# Mutating a minibinder against the methyltransferase UbiE

The target is ubiquinone/menaquinone biosynthesis methyltransferase (UbiE) from Thermococcaceae: MSFREKYSRIARHYEILERPLDRFFCPLRKKAVSFVEGKTLEVGVGVGKTLRYYPKDVELCAVDAVPEVIEIALEKARRLNLNACFEVADVEKLPFPDGSFDTVLSSFVFCTVPNPERGMREILRVLKPGGRAIFLEHTKSDSALLNYLFLLPLKLPLKLLLDDDPLRETHKLVSKHFEIEREERYYRGIVRLIVARKPQ

The starting minibinder has 77 residues: SKDKEFYELLEEFVANIVKLFEILARNDDYYVYDPDDDDDDDRRRRRRRRKDLDEDALLAQHRKELEIASRLRKLLQ

Backbone model:
């Protein structure tokens, strides 16, 4: 069963169940959005937990591979009076020309991407030279204790339930492709906010 | 149902994750890397907490995670 099939089957139910996590993550989503400049693409928008933090005049396109969550996100944008473009698309093959965006934002996406290297190359491709990439992601912790006691036991359940890998080292993949301007580590590195630049 | 048992276990799994973040948030060790930041007060921005994690609470949650994972594995076979 693919990630898309699993997520589609449980998406609405999971959205309700995960609401208590918003107190930990939504302040970070707000901070991530605060780094957005110019014409912006959000990849993996999901149910649109970021949308309330964009300024009303933002020039935004948002994509997700799962049509059902795009419908939820579009409904939310309508309630917020946010004029944004929504498309069903996979981060591994974005439907935009090279150099289309000033900023790309990814929020809790790379933990579930089957080929994260391909996703990074597509973000790099659609960004203008010197464009900004913002990653808010959960990753392997800086603490070996937390990796062993906390993240490793979650690996199988998260894979089975959500196609999510809690031990991904997305921060290292970002640094391979981008120039890092800022990295904030939360919860001993389990969550990271990374502001990066496409080389000129 | 297996469907009902699956969603109840999913609910318990998510509640367990919330509890772990509650424990971590009480003791969060915040770090910022910014090569262009002229504000050199890293201690104030990085030190909302010392390294005193509630180890007993973490071990209790670890045991609960293992229990949930075992039950989930059996249910999905």
């Amino acid at each position: 069963m693919s990630f898309r099939e699993k997520y589609s089957r449980i998406a609405r139910h999971y959205e309700i169940l995960e609401r208590p996590l918003d107190r930990f993550f939504c302040p970070l989503r707000k901070k991530a959005v605060s780094f957005v400049e110019g014409k912006t693409l959000e990849v993996g928008v999901g149910v649109g937990k970021t949308l309330r933090y964009y300024p009303k005049d933002v020039e935004l396109c948002a994509v997700d591979a799962v049509p059902e969550v795009i419908e939820i996100a579009l409904e939310k944008a309508r309630r917020l009076n946010l004029n944004a473009c929504f498309e069903v698309a996979d981060v591994e093959k974005l439907p935009f020309p090279d150099g289309s965006f000033d900023t790309v934002l990814s929020s809790f996406v790379f933990c579930t991407v089957p080929n994260p290297e391909r996703g990074m190359r597509e973000i790099l491709r659609v960004l203008k030279p010197g464009g900004r990439a913002i990653f808010l992601e959960h990753t392997k912790s800086d603490s070996a204790l937390l990796n062993y006691l906390f993240l490793l036991p979650l690996k199988l359940p998260l894979k089975l339930l959500l196609d999510d890998d809690p031990l991904r080292e997305t921060h290292k993949l970002v640094s391979k492709h981008f120039e890092i301007e800022r990295e904030e580590r939360y919860y001993r590195g389990i969550v990271r906010l990374i502001v990066a630049r496409k080389p000129q | 149902s297996k469907d009902k048992e699956f969603y109840e276990l999913l609910e318990e799994f998510v509640a367990n994750i919330v509890k772990l973040f509650e424990i971590l948030a009480r003791n969060d060790d915040y770090y910022v890397y910014d090569p262009d930041d002229d504000d050199d007060d890293d201690r104030r921005r990085r030190r909302r907490r010392r390294k005193d994690l509630d180890e007993d609470a973490l071990l209790a949650q670890h045991r609960k995670e293992l229990e949930i994972a075992s039950r989930l594995r059996k249910l999905l076979q």

The target's site is largely hydrophobic and helical, with Leu17, Pro20, Leu21 and Phe24 in one stretch and Leu146, Phe150, Leu154, Pro157 and Leu161 in another. Binder helices 1 and 3 cover it, while a binder loop follows the target segment from Ile180 to Tyr187. All structures here are computed, so every effect on binding is a prediction, not a measurement.

## Mutant 1: Y33I, D34Y, R49A

In the binder's loop, Tyr33 contacts target Ile180 and Glu183, and Asp34 grazes target Glu181. Arg49, in binder helix 2, has no steady partner. What does moving the tyrosine along and trimming the arginine do?

Result: The modelled interface holds level. Ile33 keeps a backbone hydrogen bond to Glu183, and Tyr34 hydrogen-bonds to target Arg182. The starting design remains the best so far.

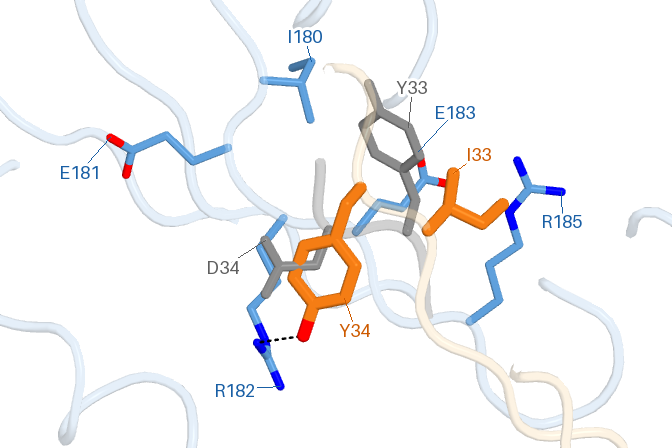
Y33I and D34Y near target Arg182 and Glu183, with old side chains gray, new ones orange and target residues blue. The close-ups each come from a single predicted structure, whose polar contacts are dashed; only those that persist from model to model count as bonds in the text.

## Mutant 2: F21Y, Y33D

Phe21, in binder helix 1, lies against target Phe24, Phe25 and Tyr187. What if it gains a hydroxyl while binder Tyr33, beside target Ile180 and Glu183, turns acidic?

Result: Little changes, and neither mutation is kept. Tyr21 holds the same aromatic partners. Asp33 and its neighbours lose their contacts, suggesting that this stretch of loop contributes little.

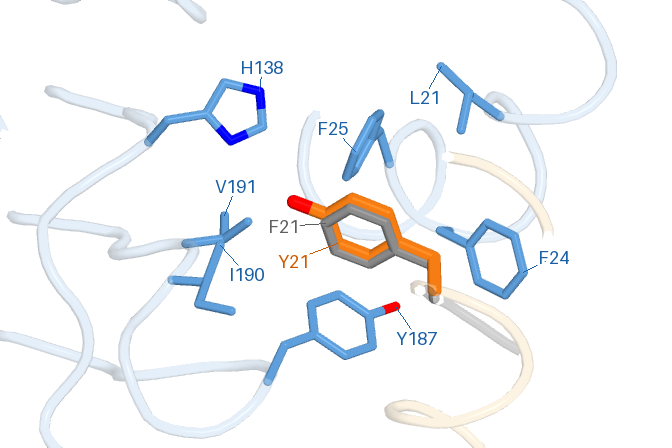
F21Y among target Phe24, Phe25 and Tyr187.

## Mutant 3: Y31R, K51E

Binder Tyr31 pairs backbones with target Arg185, and binder Lys51 brushes target Arg188. How do new charges fare at these loop positions?

Result: The modelled interface is about the same, so both are dropped. Neither new residue holds a contact, and the old contacts appear dispensable.

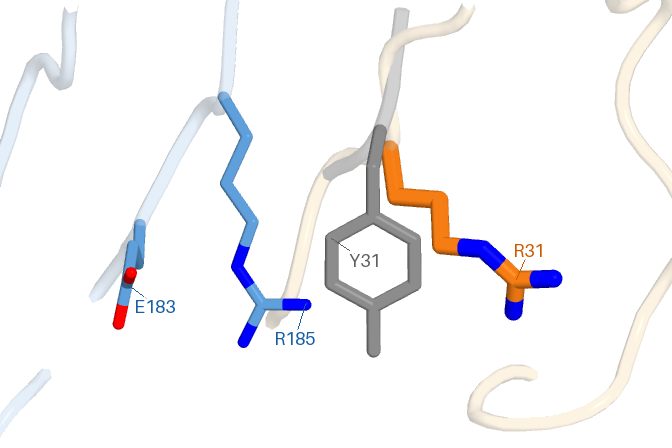
Y31R near target Glu183 and Arg185.

## Mutant 4: D28N, K51L

In the binder's loops, Asp28 hydrogen-bonds to the backbone of target Tyr187, and Lys51 just reaches target Arg188. What follows from neutralizing both?

Result: It is a draw, and nothing carries forward. Asn28 and Leu51 find no steady partners, so this hydrogen bond also seems expendable.

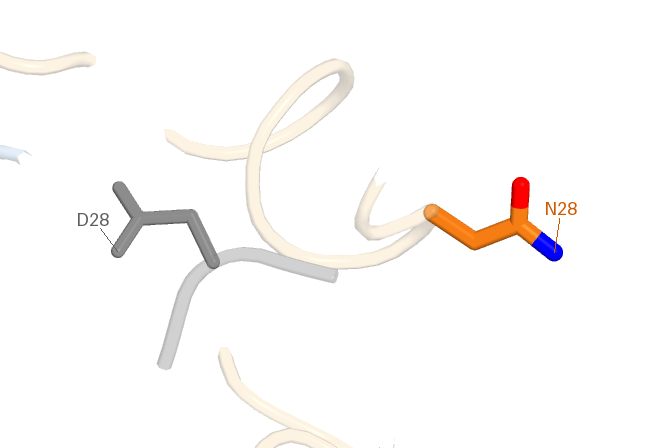
D28N, with the old binder laid onto the new pose and no target residue near enough to draw.

## Mutant 5: F13Y, E22W, L24Q

Along binder helix 1, Phe13 nestles among target Leu154, Pro157, Leu158 and Leu161. Binder Glu22 forms a salt bridge with target Arg23, and binder Leu24 meets target Leu146 and Tyr187. How does the site receive a hydroxyl, an indole and an amide?

Result: The modelled interface deteriorates sharply, and the mutant is discarded. The binder can no longer be placed reliably. Polar groups at hydrophobic contacts and removal of the bridging charge are plausible causes, but cannot be separated.

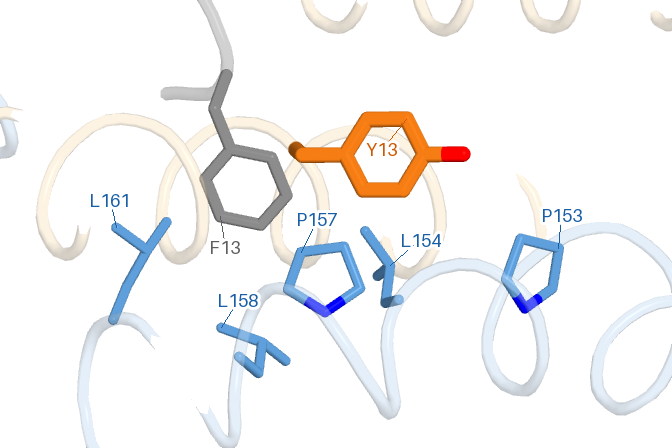
F13Y laid onto the earlier design's pose, near target Leu154, Pro157, Leu158 and Leu161.

## Mutant 6: V14A, V18A

In binder helix 1, Val14 touches target Tyr14 and Leu17, while Val18 touches target Pro20 and Leu21. What happens when both valines shrink?

Result: The modelled interface improves, making this the best design so far. Both alanines meet Pro20, and Ala14 keeps Leu17. Binder Phe6 and Leu10 gain target His13, while binder Tyr7 shifts to target Ile16. Small, helix-favoring alanines probably let the helix settle more comfortably against the target.

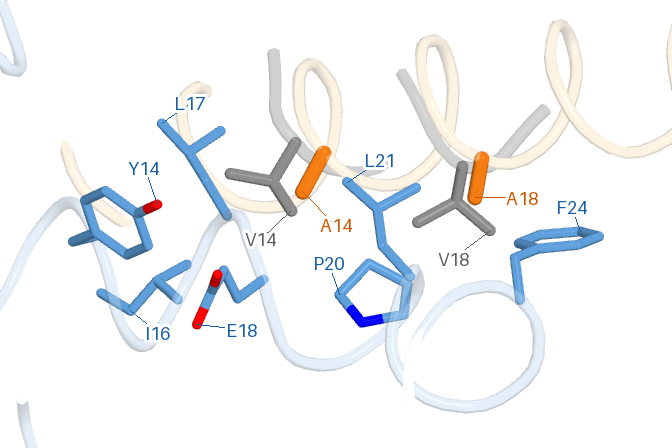
V14A and V18A facing target Leu17, Pro20 and Leu21.

## Mutant 7: L20T, Y30D, A69N

Leu20 in binder helix 1 rests on target Phe150, and the loop's Tyr30 on target Tyr186. Ala69 in binder helix 3 skims target Pro153 and Pro157. What does added polarity do at all three?

Result: The modelled interface improves greatly, and these mutations join the alanines in the best design so far. Asn69 hydrogen-bonds to the Pro153 backbone and presses against Pro157. Thr20 retains Phe150, which binder Ile17 now also reaches, and Asp30 lets go of the target. The new hydrogen bond may anchor helix 3, though no mutation is tested alone.

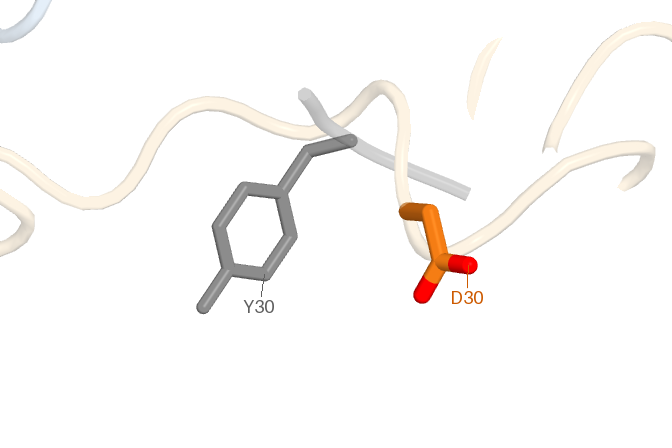
Y30D, with the old binder laid onto the new pose and no target residue within drawing range.

## Mutant 8: L10I, V32T, K51G

Leu10 in binder helix 1 contacts target His13, Ile16 and Leu161. In the binder's loops, Val32 is unengaged and Lys51 now bonds through its backbone to target Arg188. Do these side-chain shapes matter?

Result: No clear difference emerges, and none is adopted. Ile10 keeps the same partners, and Gly51 preserves the hydrogen bond, which needs no side chain.

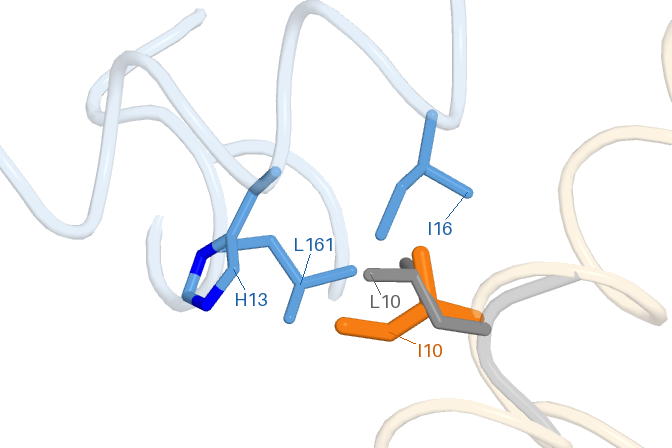
L10I beside target His13, Ile16 and Leu161.

## Mutant 9: I17M, V32T, H62R

Ile17 in binder helix 1 spans target Leu21, Phe150 and Leu154. His62 in binder helix 3 hydrogen-bonds to the backbone of target Leu149. How do longer side chains fare, alongside threonine at the binder's unengaged Val32?

Result: The modelled interface deteriorates, so the mutant is set aside. Met17 retains only Leu154, and Arg62 trades the backbone bond for one to target Tyr148. Either change could loosen the fit; V32T, tolerated in mutant 8, is less suspect.

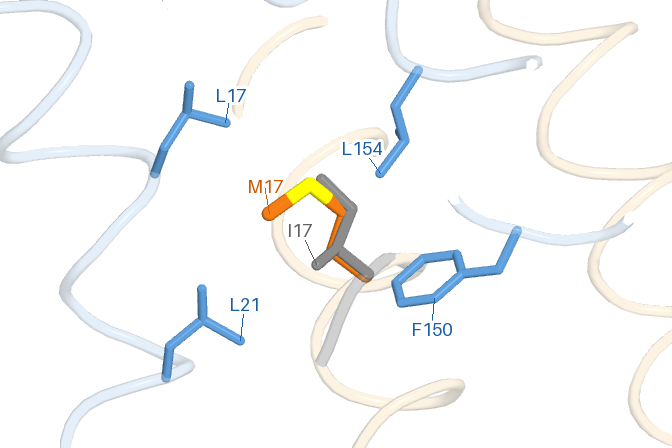
I17M near target Leu21, Phe150 and Leu154.

## Mutant 10: Y7F, R50K, L72K

Tyr7 in binder helix 1 lies against target Arg12 and Ile16. Binder loop residue Arg50 sits near the like charge of target Arg188, and Leu72 in helix 3 grazes target Leu161. What comes of removing a hydroxyl and introducing two lysines?

Result: A large deterioration of the modelled interface rules this mutant out. Phe7 keeps only Ile16, and Lys50 still faces Arg188. Lys72 meets Leu161, while binder Asn69 and Leu76 lose target Pro157 and Leu160, respectively. Charge beside this hydrophobic patch may unseat helix 3, although Y7F could also contribute.

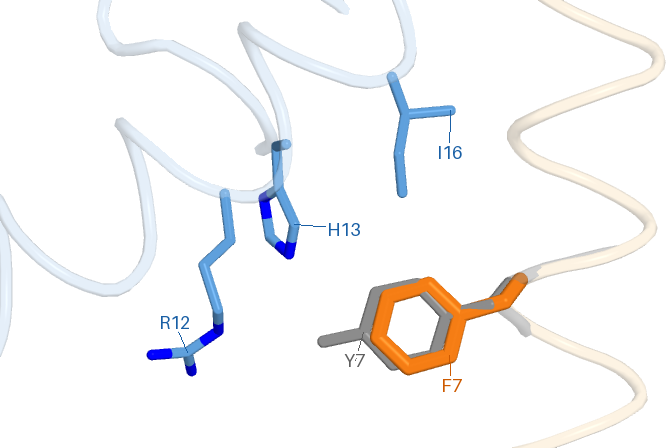
Y7F near target Arg12, His13 and Ile16.

## Mutant 11: F6H, D34S, L76Y

Near the binder's ends, Phe6 touches target His13 and Leu161, and Leu76 touches target Leu160. Binder Asp34 has no steady partner. What do new rings at the ends and a serine in the loop bring?

Result: The modelled interface stays comparable, and the mutations are left behind. His6 hydrogen-bonds to His13, Tyr76 moves to Leu161, and Ser34 brushes target Arg182. New contacts may offset those lost.

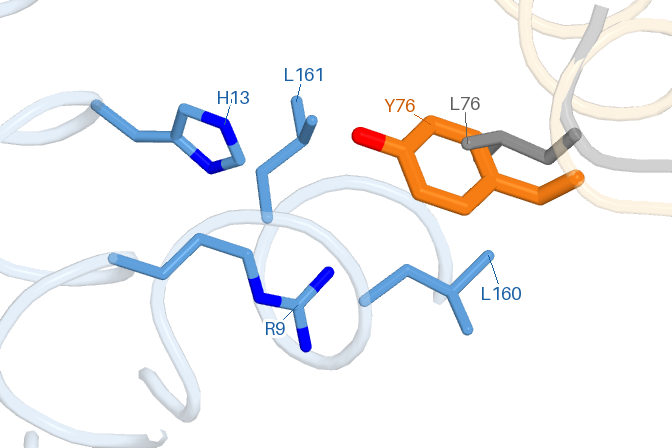
L76Y near target His13, Leu160 and Leu161.

## Mutant 12: F6S, R50E, E65D

Glu65 in binder helix 3 lies along target Phe150 and Leu154, and binder Phe6 against target His13 and Leu161. What if both shorten while binder Arg50 reverses its charge beside target Arg188?

Result: The modelled interface deteriorates, and nothing is kept. Ser6 loses contact, Asp65 only skims its neighbours, and Glu50 hardly reaches Arg188. Lost packing probably outweighs any relief from repulsion.

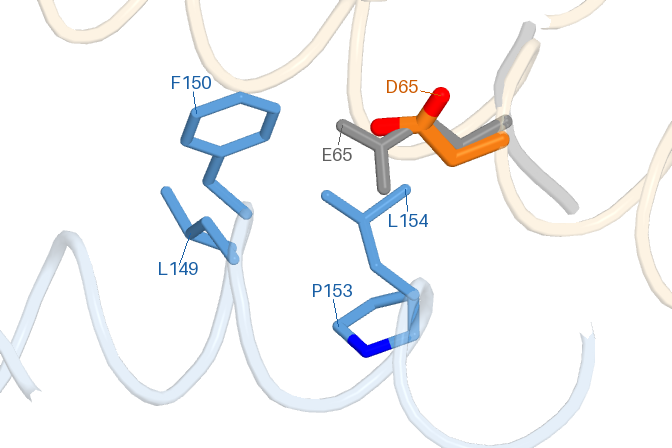
E65D near target Phe150, Pro153 and Leu154.

## Mutant 13: E22T, L24W, L76A

Binder Glu22 pairs with target Arg23, binder Leu24 meets target Leu146 and Tyr187, and binder Leu76 touches target Leu160. What happens when position 24 grows and the others shrink?

Result: This mutant is rejected, as the modelled interface deteriorates severely. Thr22 hydrogen-bonds to Arg23 without a salt bridge, and Ala76 loses contact. Trp24 reaches target Phe150, which binder Ile17 and Phe21 both lose. The bulky indole may disrupt central packing, but its effect is not isolated.

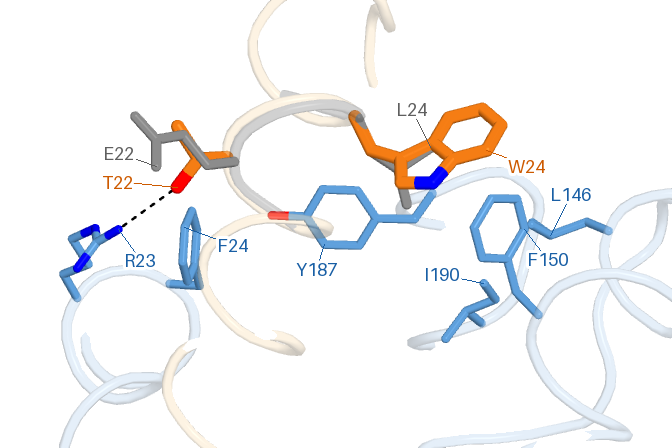
L24W and E22T near target Arg23, Leu146, Phe150 and Tyr187.

## Mutant 14: E8R, E22D

In binder helix 1, Glu8 has no steady partner and Glu22 bridges to target Arg23. What does reversing one charge and shortening the other acid do?

Result: The modelled interface is essentially unchanged, so neither carries forward. Asp22 keeps the salt bridge and touches target Phe24, suggesting that either acid serves.

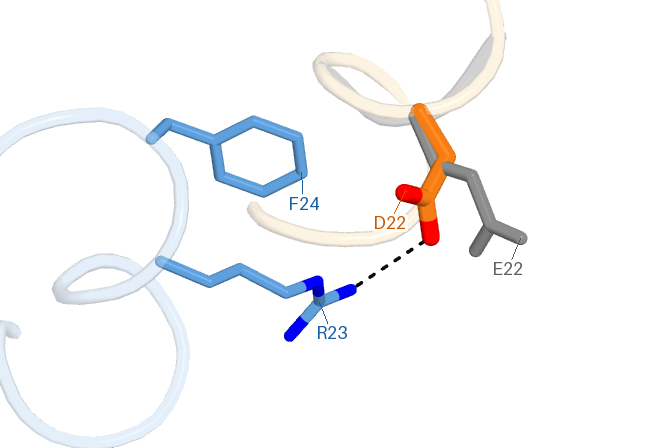
E22D beside target Arg23 and Phe24.

## Mutant 15: P35A, E65N

Binder Pro35 now lacks a steady contact, while binder Glu65 rests on target Phe150 and Leu154. How does a freer loop combine with a shorter, neutral side chain?

Result: The modelled interface deteriorates, and both are dropped. Ala35 pairs backbones with target Glu181, and binder Asp34 bridges to target Arg182, but Asn65 merely grazes Phe150. Together with mutant 12, this suggests that position 65 needs glutamate's length.

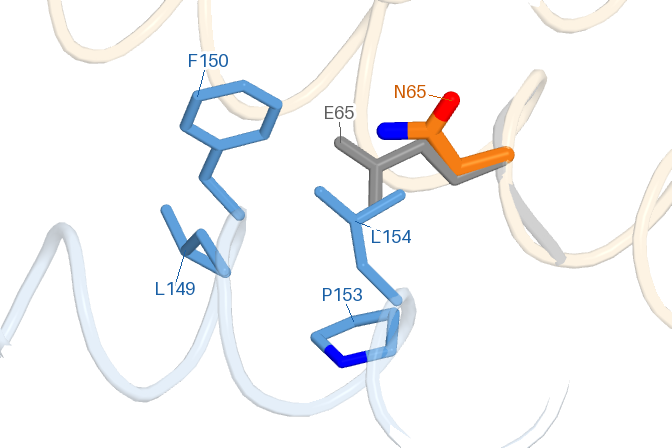
E65N near target Leu149, Phe150 and Leu154.

## Mutant 16: A15Q, P35G, R46L

Ala15 in binder helix 1 skims target Pro20, while the binder's Pro35 and Arg46 have no steady partners. What do glutamine, glycine and leucine change?

Result: The modelled interface scarcely moves, and none is retained. Gln15 still only brushes Pro20 and the others remain unengaged, which likely explains the tie.

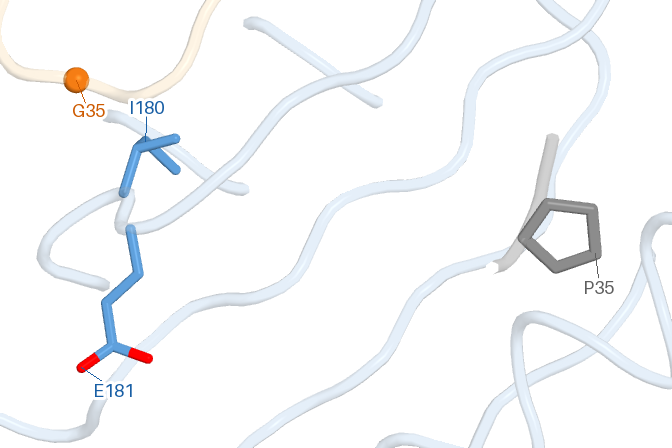
P35G near target Ile180 and Glu181, with the old binder laid onto the new pose.

## Mutant 17: L10I, E22D

Binder Leu10 touches target His13, Ile16 and Leu161, and binder Glu22 pairs with target Arg23. What do these conservative mutations do together?

Result: The modelled interface holds steady, and the best design so far stands. Ile10 keeps the packing and Asp22 the salt bridge, so both positions appear to accept close relatives.

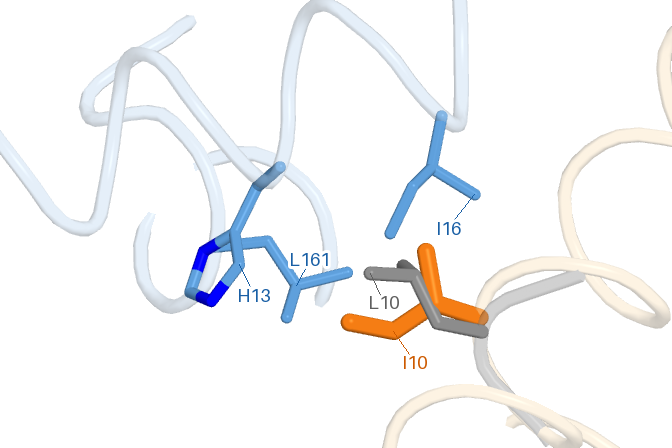
L10I among target His13, Ile16 and Leu161.

## The design with V14A, V18A, L20T, Y30D and A69N

The overall best is mutant 7, whose confidently modelled interface is far better than the starting one: SKDKEFYELLEEFAANIAKTFEILARNDDDYVYDPDDDDDDDRRRRRRRRKDLDEDALLAQHRKELEINSRLRKLLQ

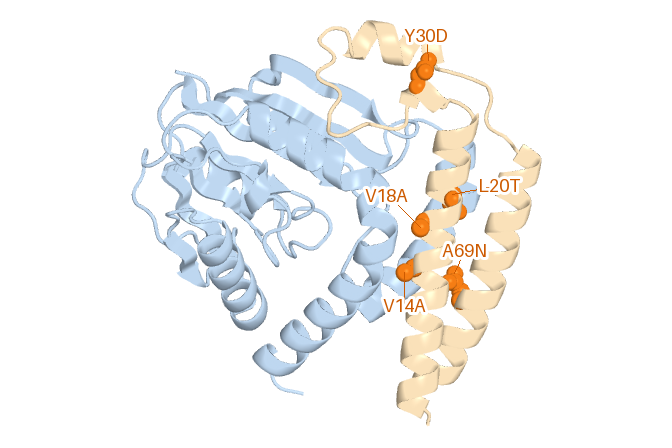
The final complex, with the target pale blue, the binder pale orange and side chains that differ from the start as orange spheres.

## What this target wants

On binder helix 1, the predictions favor hydrophobic side chains at 10, 13, 17 and 24, with aromatic rings at 6, 7 and 21. They prefer alanines at 14 and 18 against target Pro20, and an acid at 22 for target Arg23.

On binder helix 3, they favor glutamate's reach at 65, plus His62 and Asn69 bonding to the target backbone at Leu149 and Pro153. Support for Asn69 is shared with binder Thr20 and Asp30.

The predictions discourage shortening binder position 65, and the combinations containing methionine at 17, glutamine or tryptophan at 24, or lysine at 72, although none of these is tested alone. Mutants that leave helices 1 and 3 untouched bring no predicted gain, so these two helices appear to carry the interface.